# Changing an antibody Fv against a fibronectin type III domain-containing protein

The target is a fibronectin type III domain-containing protein from Pseudarthrobacter sp. NBSH8.

Target sequence: MRVCQGPRGAVVKVQGKSLLASWTAPASDGGFPVTDYLIGTSTDGVNWRTFGDGVSTAPNTKITGLLGKTEYLVRIAAVSEPGTGAWLTTTATTK

Starting heavy (VH) and light (VL) chains, each numbered sequentially: VH: QVQLVQSGAEVKKPGSSVKVSCKASGGTFSKYSISWVRQAPGQGLEWMGGIIIILDITNYAQKFQGRVTITADESTSTAYMELSSLRSEDTAVYYCARSSQPSLLSYLAVWGQGTTVTVSS VL: QSVLTQPPSVSEAPRQRVTISCSGSSSNIGLFSVNWYQQLPGKAPKLLIYYNDERPSGVSDRFSGSKSGTSASLAISGLQSEDEADYYCAAYDLSLKARVFGGGTQLTVL

This is the structural model for those sequences.
């Protein structure tokens, strides 16, 4: 079964301790519609927290519950029936 | 005016262990991360691992997995690095360094003075 | 071999300008900010540049950093004898899940 390609063109705007992430949907869904996006954050690239914003196909989210003045990795993947697609990873620093 | 003061020089035999301390003064100990970086004679800097104190997260470079243990004691504002199964190649100056952030992704802002560890028979 | 590549040494006359290059990959410099450290002989490293081009308080504006793609550069203008030191670039690396350093560049002011 084929999973989605990764999302594209992520932009992260810093809003205090929150990160406003937006992206473009994958170029290919692998033959199955995107049903959700998974968003994760990490301070070491090993320990990841999945950010729970509910099931949504919107290509944006506001990531909350973060420490201030802290550099995070942010990763985003599309989800379809076969599973989770490739991750797009970027970085941002909260205020 | 954060300072990191490390324990004194050590001379060790091959096969033994060394534990280096790094005491922080100034600032709030729990708000940052501590990394350990070593430098063999005439060589460059090598990151060994680090700890994010407020999150209780510790990570090690693959080269040191299984031989290094990094810990912190909040009550004394002291981080520790223990390296086991020492060999002559472990002769180096060992530095602790802190990030200004509780993240291992961030730059190392403040460095200790270094601890010389010599491994010889 | 270091993950980040720097020239082993550079030299230049007093009051001149020198640049030190740092070459990495998409998993380190391409994703993360670059920081630079100065290490004077016999001393601990000292933060010189962070977030690619920012200077900590107390660091002269003769030091500047830049980043393009997967490469970075440190420039030092108005060279002085007290600038003689080893210079290291550094960044986090997502593939290695570790902080990585360049091999260091020894600066001589002749």
């Amino acid at each position: 079964m084929r999973v989605c390609q990764g999302p594209r063109g992520a932009v992260v705007k810093v809003q205090g301790k929150s990160l406003l992430a937006s992206w473009t949907a994958p170029a290919s869904d692998g033959g199955f519609p995107v049903t959700d996006y998974l968003i994760g954050t990490s301070t070491d690239g090993v320990n990841w927290r999945t950010f729970g914003d509910g099931v949504s196909t919107a290509p944006n989210t506001k990531i909350t519950g973060l420490l201030g003045k802290t550099e995070y990795l942010v990763r985003i993947a599309a989800v379809s029936e076969p599973g989770t697609g490739a991750w797009l990873t970027t970085t941002a620093t909260t205020k | 005016q954060v300072q990191l003061v490390q324990s004194g020089a050590e001379v060790k035999k091959p096969g033994s262990s060394v534990k280096v301390s790094c005491k922080a003064s100034g600032g709030t100990f729990s708000k940052y991360s501590i990394s350990w970086v070593r430098q063999a004679p005439g060589q460059g800097l090598e990151w060994m691992g680090g700890i994010i104190i407020i999150l209780d997260i510790t990570n090690y470079a693959q080269k040191f997995q299984g031989r290094v243990t990094i810990t912190a004691d909040e009550s004394t504002s002291t981080a520790y690095m223990e390296l086991s199964s020492l060999r002559s190649e472990d002769t180096a100056v060992y530095y602790c360094a802190r990030s200004s952030q509780p993240s291992l992704l961030s730059y190392l802002a403040v460095w200790g003075q270094g601890t010389t560890v010599t491994v010889s028979s | 071999q270091s993950v980040l590549t720097q020239p082993p040494s550079v030299s230049e006359a007093p009051r001149q300008r020198v640049t030190i290059s740092c070459s990495g990959s998409s998993s380190n410099i391409g994703l993360f900010s670059v920081n630079w450290y100065q290490q004077l002989p016999g001393k601990a490293p000292k933060l010189l540049i962070y977030y690619n081009d920012e200077r900590p308080s107390g660091v002269s504006d003769r030091f500047s950093g830049s980043k393009s793609g997967t490469s970075a550069s440190l420039a030092i203008s108005g060279l002085q004898s007290e600038d003689e030191a080893d210079y290291y670039c550094a960044a986090y690396d997502l593939s290695l899940k570790a902080r990585v350093f360049g091999g260091g560049t020894q600066l001589t002011v002749l």

All structures and binding outcomes here are computer predictions, not measurements.

## Heavy asparagine 59 to arginine

Computed binding goes down relative to the starting design, which remains the baseline. Heavy Asn59, in CDR-H2, rests against target Val46, and arginine keeps that contact while also reaching target Asp44. A positive charge near an aspartate looks attractive, but the cost of confining a long, flexible side chain may outweigh it.

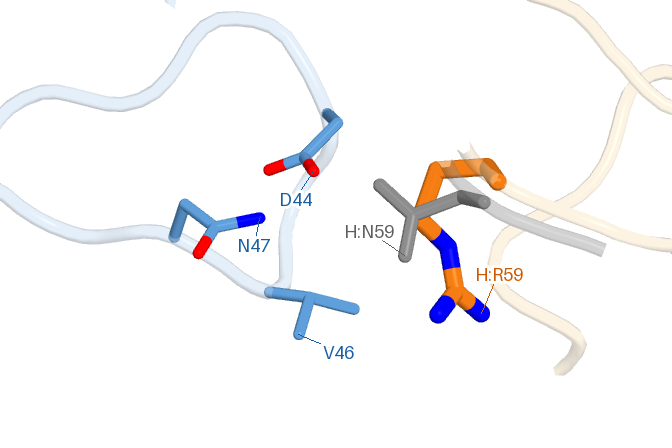
Heavy asparagine 59 to arginine, with the old side chain in gray, the new one in orange, and target Asp44, Val46 and Asn47 in blue. In every panel, a dashed line is a polar contact in that particular model; the text follows the consensus of the predictions, so the two can differ.

## Heavy asparagine 59 to arginine and heavy glutamine 101 to leucine

This pair sends computed binding far down. In the baseline, heavy Gln101 in CDR-H3 lies against target Lys69 and Thr70 and hydrogen-bonds to the backbone of Glu71. Leucine cannot make that bond, which may add to the arginine's cost, but no reliable complex emerges to confirm this.

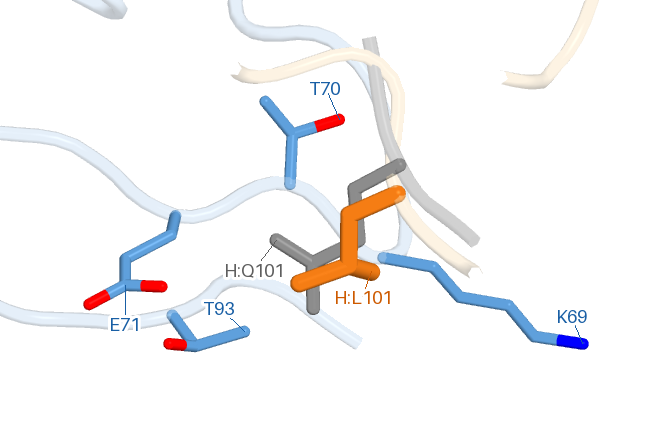
Heavy glutamine 101 to leucine, beside target Lys69, Thr70, Glu71 and Thr93.

## Heavy leucine 105 to tyrosine and light glutamate 54 to lysine

Computed binding drops sharply, and the antibody's placement becomes uncertain. Heavy Leu105 normally nestles among target Thr43, Asp44, Glu71, Tyr72 and Leu73, whereas light Glu54 in CDR-L2 has no consistent partner on the target. The bulky tyrosine is the likelier culprit, although this design cannot separate the two changes.

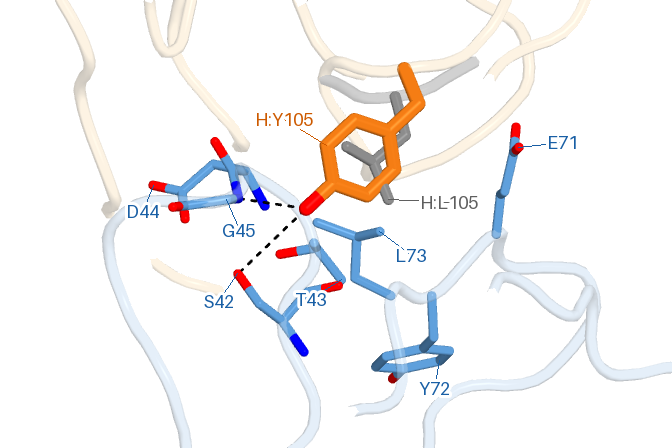
Heavy leucine 105 to tyrosine, among target Ser42 to Gly45 and Glu71 to Leu73.

## Heavy asparagine 59 to valine and heavy alanine 109 to aspartate

Computed binding goes up, and both changes enter the baseline. Heavy Val59 touches target Asp44 as well as Val46, just as arginine did, so reaching Asp44 is not enough to explain the gain. A compact, nonpolar side chain may fit better here. Heavy position 109 in CDR-H3 makes no lasting target contact before or after, but it could influence the loop's shape, so the credit stays unassigned.

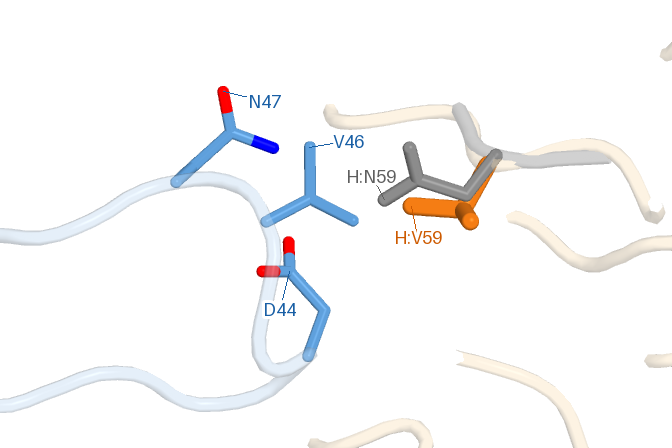
Heavy asparagine 59 to valine, near target Asp44, Val46 and Asn47.

## Heavy leucine 105 to serine

The result is a large fall in computed binding, with no dependable bound structure. Leucine bridges the target's Thr43–Asp44 loop and its Glu71–Leu73 strand. Small, polar serine probably leaves that space underfilled.

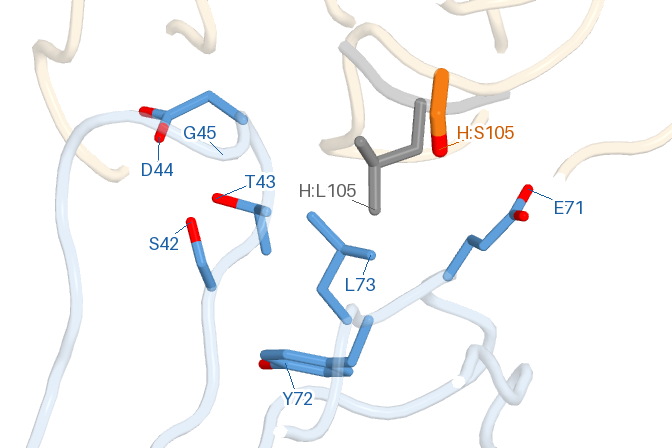
Heavy leucine 105 to serine, laid onto the earlier design's pose among target Ser42 to Gly45 and Glu71 to Leu73.

## Heavy leucine 105 to tyrosine

On its own, tyrosine also takes computed binding far down. The complex is again uncertain, this time without any change at light 54. With both a smaller and a larger residue faring badly, the space between the target's loop and strand seems to favor leucine's size and nonpolar character.

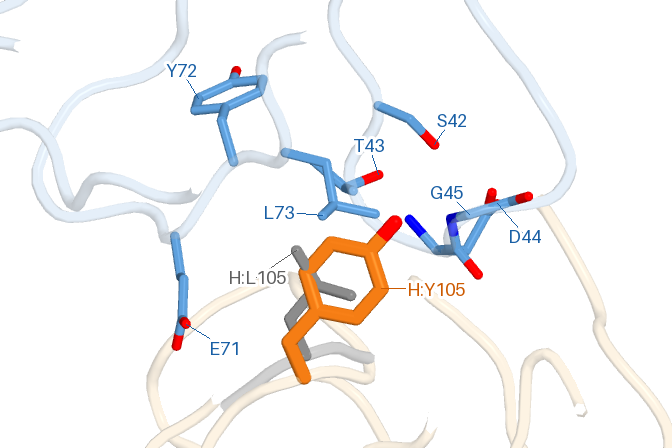
Heavy leucine 105 to tyrosine, overlaid on the earlier design's pose with target Ser42 to Gly45 and Glu71 to Leu73.

## Heavy proline 102 to lysine

Computed binding falls steeply. Heavy Pro102 sits against target Leu67 and Thr70, while lysine retains only Leu67. The light chain suffers too: its Leu31 loses packing against target Thr89, and its Tyr92 against target Asp44. Proline's rigid ring may hold CDR-H3 in a shape that seats both chains.

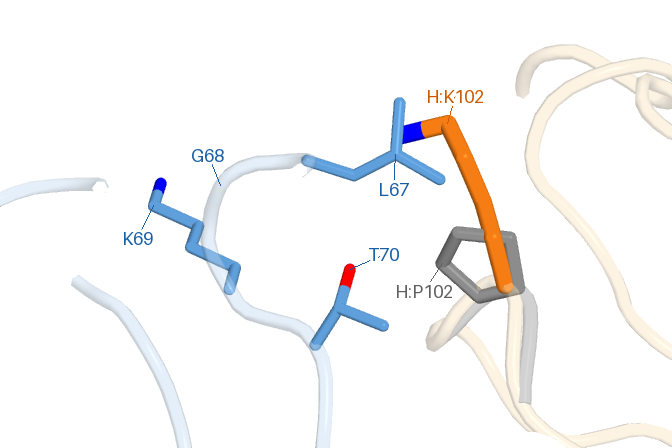
Heavy proline 102 to lysine, next to target Leu67, Gly68, Lys69 and Thr70.

## Light lysine 97 to glycine

Removing this CDR-L3 side chain raises computed binding, so glycine joins the baseline. Light Lys97 leaned on target Gly45 and Val46, whereas glycine only grazes Asp44 and Val46. Packing also disappears between heavy Ile57 and target Asn47, and between light Leu94 and target Leu73. These losses do not explain the gain; perhaps the lysine was crowded, or its charge was costly to shield from water.

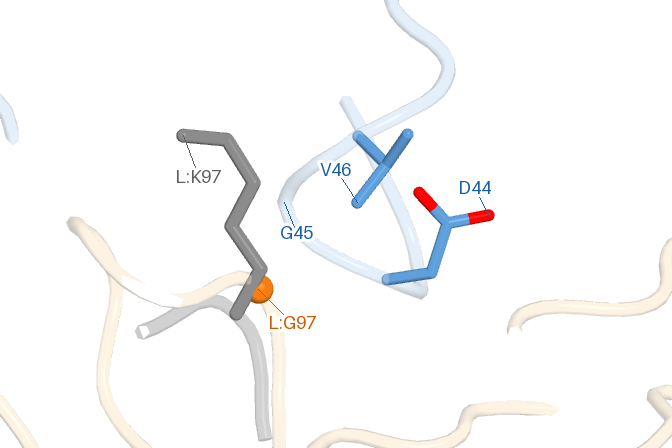
Light lysine 97 to glycine, beside target Asp44, Gly45 and Val46.

## Heavy serine 103 to proline

Computed binding plunges, and no trustworthy arrangement of the complex remains. Heavy Ser103 hydrogen-bonds to the backbones of target Thr43 and Glu71, linking loop and strand. Proline has no hydroxyl for those bonds and may also distort CDR-H3.

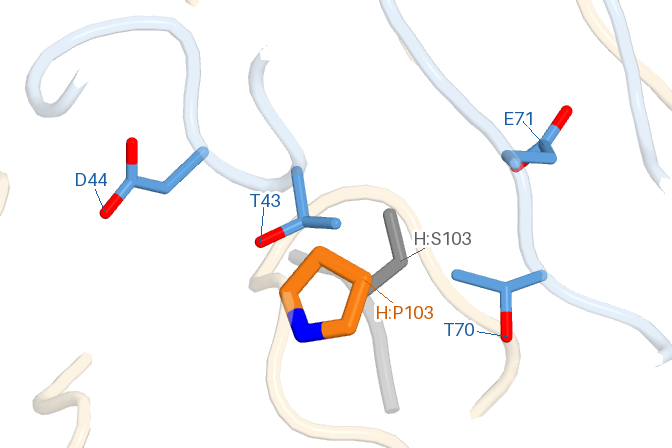
Heavy serine 103 to proline, with target Thr43, Asp44, Thr70 and Glu71.

## Heavy serine 103 to alanine

With alanine, computed binding goes down, though less than with proline. Packing against target Thr43 survives, but the hydrogen bonds vanish. Since alanine is serine without its hydroxyl, this is fairly clean evidence that those bonds help.

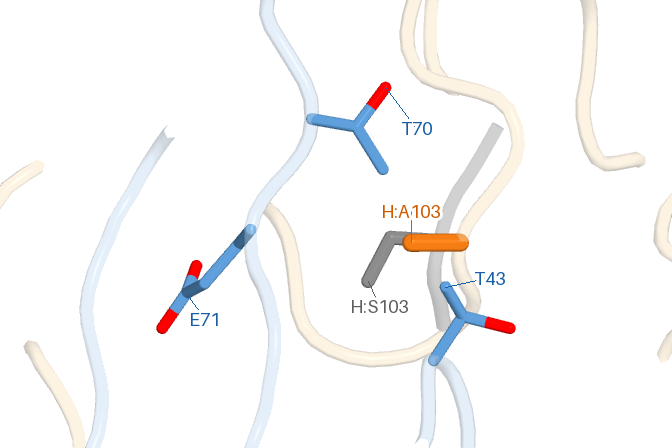
Heavy serine 103 to alanine, with target Thr43, Thr70 and Glu71.

## Heavy glutamine 101 to serine

Computed binding holds about level, and the baseline keeps glutamine. Serine gives up the packing against target Lys69 and Thr70 and trades the backbone bond for a different hydrogen bond to Glu71. Heavy Ser106 and light Tyr51 now bond to that glutamate too, and heavy Ser103 presses against it. The new network plausibly offsets what is lost.

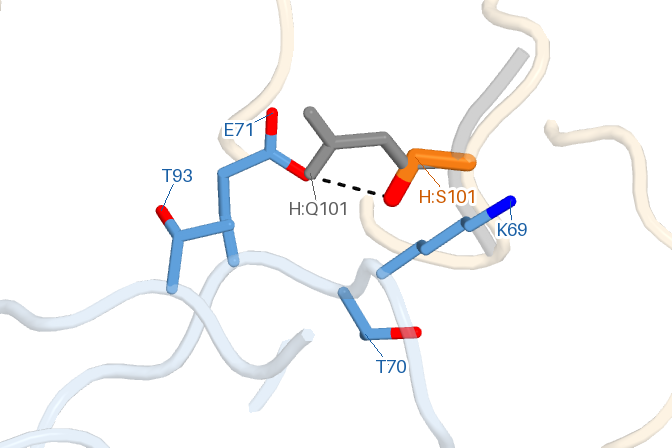
Heavy glutamine 101 to serine, near target Lys69, Thr70, Glu71 and Thr93.

## Light tyrosine 51 to arginine

This CDR-L2 change moves computed binding up and is carried forward. Light Tyr51 only brushes target Glu71 and Thr93, and arginine makes no persistent contact, so direct contacts do not account for the result. Longer-range attraction to the negative charge of target Glu71 is one possibility.

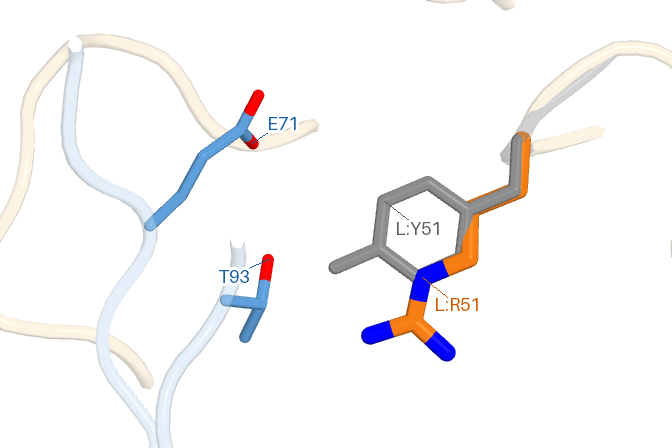
Light tyrosine 51 to arginine, with target Glu71 and Thr93.

## Heavy proline 102 to tyrosine and heavy leucine 104 to asparagine

Together these lower computed binding severely, leaving the bound structure unresolved. Tyrosine replaces the compact ring that meets target Leu67 and Thr70. Heavy Leu104 lies against target Asp44 and shares a backbone-to-backbone hydrogen bond with Thr43; asparagine could keep that bond but offers less nonpolar surface. Either change, or both, could be responsible.

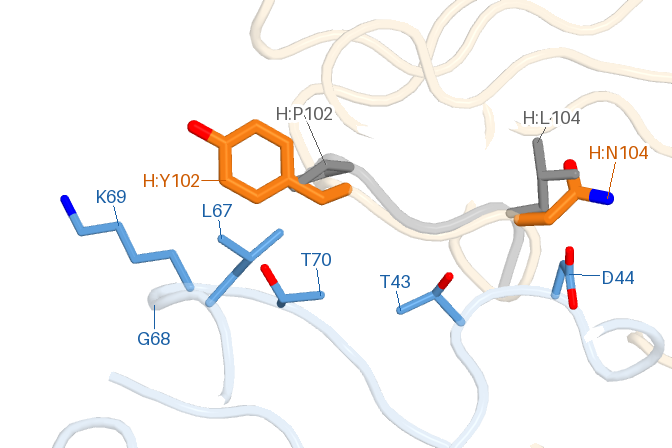
Heavy proline 102 to tyrosine and heavy leucine 104 to asparagine, with target Thr43, Asp44 and Leu67 to Thr70.

## Light leucine 31 to aspartate and light glycine 97 to asparagine

Computed binding ends up far below the baseline. Light Leu31 in CDR-L1 covers target Thr89 and Thr90, while aspartate merely skims Thr91. Light Asn97 picks up target Val46, and light Tyr92 shifts its packing from target Asp44 to Leu73. Lost nonpolar cover at light 31 and renewed bulk at light 97 are both plausible causes, and neither is isolated.

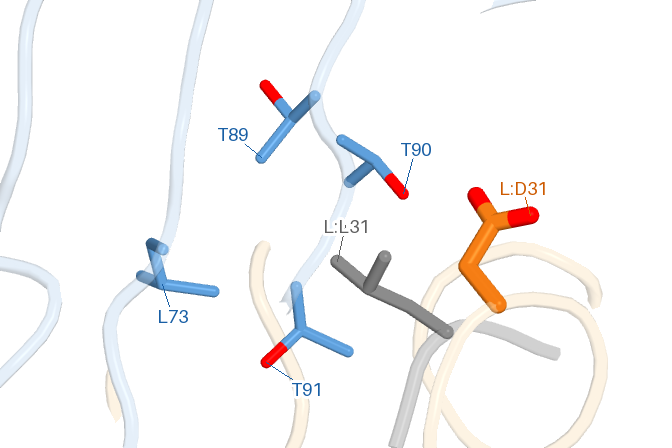
Light leucine 31 to aspartate, beside target Leu73, Thr89, Thr90 and Thr91.

## Light phenylalanine 32 to leucine

There is little movement in computed binding, so phenylalanine stays. Light Phe32 contacts target Leu73, whereas leucine meets Thr91, and light Leu94 gains a contact with target Gly45. One nonpolar side chain appears to serve about as well as the other.

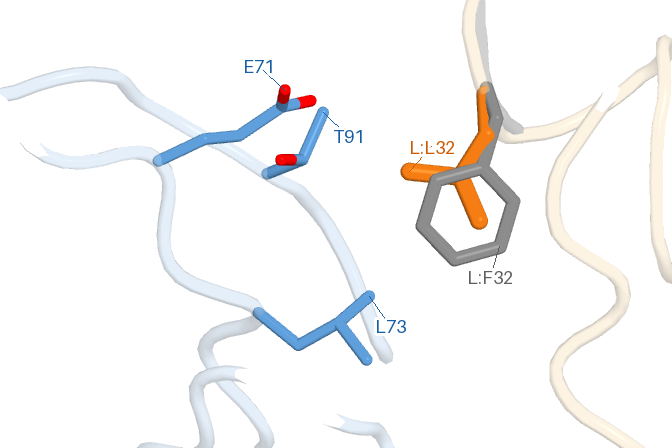
Light phenylalanine 32 to leucine, near target Glu71, Leu73 and Thr91.

## Heavy isoleucine 57 to leucine

Computed binding is essentially unchanged, and the baseline stands. Heavy Ile57 in CDR-H2 makes only glancing contact with target Asp44 and Asn47. Leucine settles against Asn47, and heavy Val59 regains target Val46, but this extra packing seems to add little.

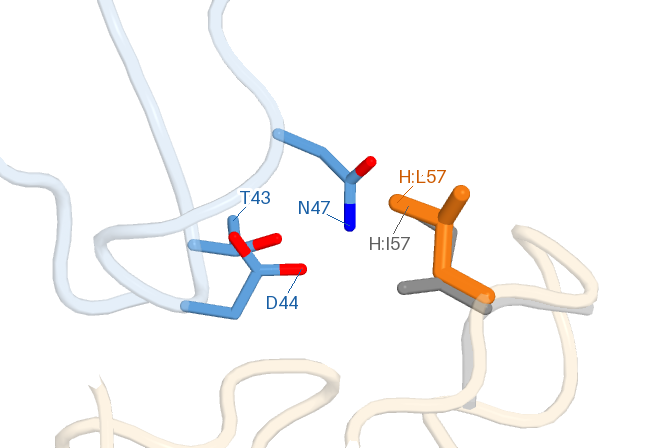
Heavy isoleucine 57 to leucine, with target Thr43, Asp44 and Asn47.

## The resulting design

The best design combines heavy asparagine 59 to valine, heavy alanine 109 to aspartate, light lysine 97 to glycine and light tyrosine 51 to arginine. Its computed binding is far above that of the starting design, and its interface is predicted with confidence.

Final sequences: VH: QVQLVQSGAEVKKPGSSVKVSCKASGGTFSKYSISWVRQAPGQGLEWMGGIIIILDITVYAQKFQGRVTITADESTSTAYMELSSLRSEDTAVYYCARSSQPSLLSYLDVWGQGTTVTVSS VL: QSVLTQPPSVSEAPRQRVTISCSGSSSNIGLFSVNWYQQLPGKAPKLLIYRNDERPSGVSDRFSGSKSGTSASLAISGLQSEDEADYYCAAYDLSLGARVFGGGTQLTVL

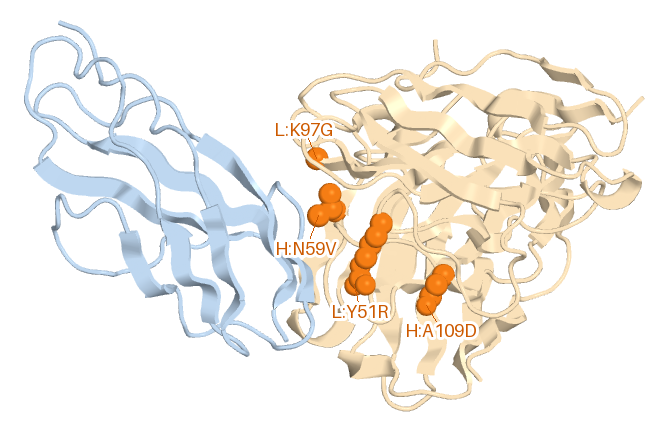
The whole final complex, with the target in pale blue, the binder in pale orange and the side chains that differ from the start as orange spheres.

## What this target wants from a binder

The predictions favor a CDR-H3 that spans the target's Thr43–Asp44 loop and Thr70–Leu73 strand. On the heavy chain, that means a rigid proline at 102, a serine hydroxyl at 103, a backbone hydrogen bond from 104 and a snug leucine at 105. Heavy 101 accepts glutamine or serine, both of which hydrogen-bond to target Glu71.

Around this core, heavy Ile52 and Leu55 meet target Thr43 and Leu67, and light Tyr92 bonds to the backbone of target Asp44, though these binder positions are never varied. Nonpolar side chains at light 31, 32 and 94 cover target Leu73, Thr89 and Thr90.

The predicted gains come from the margins: glycine at light 97, arginine at light 51, and valine at heavy 59 paired with aspartate at heavy 109. The predictions argue against arginine at heavy 59, lysine at heavy 102, removing the hydroxyl at heavy 103, and a much smaller or bulkier residue at heavy 105. They also caution against chasing contacts for their own sake, since added packing does not reliably raise computed binding.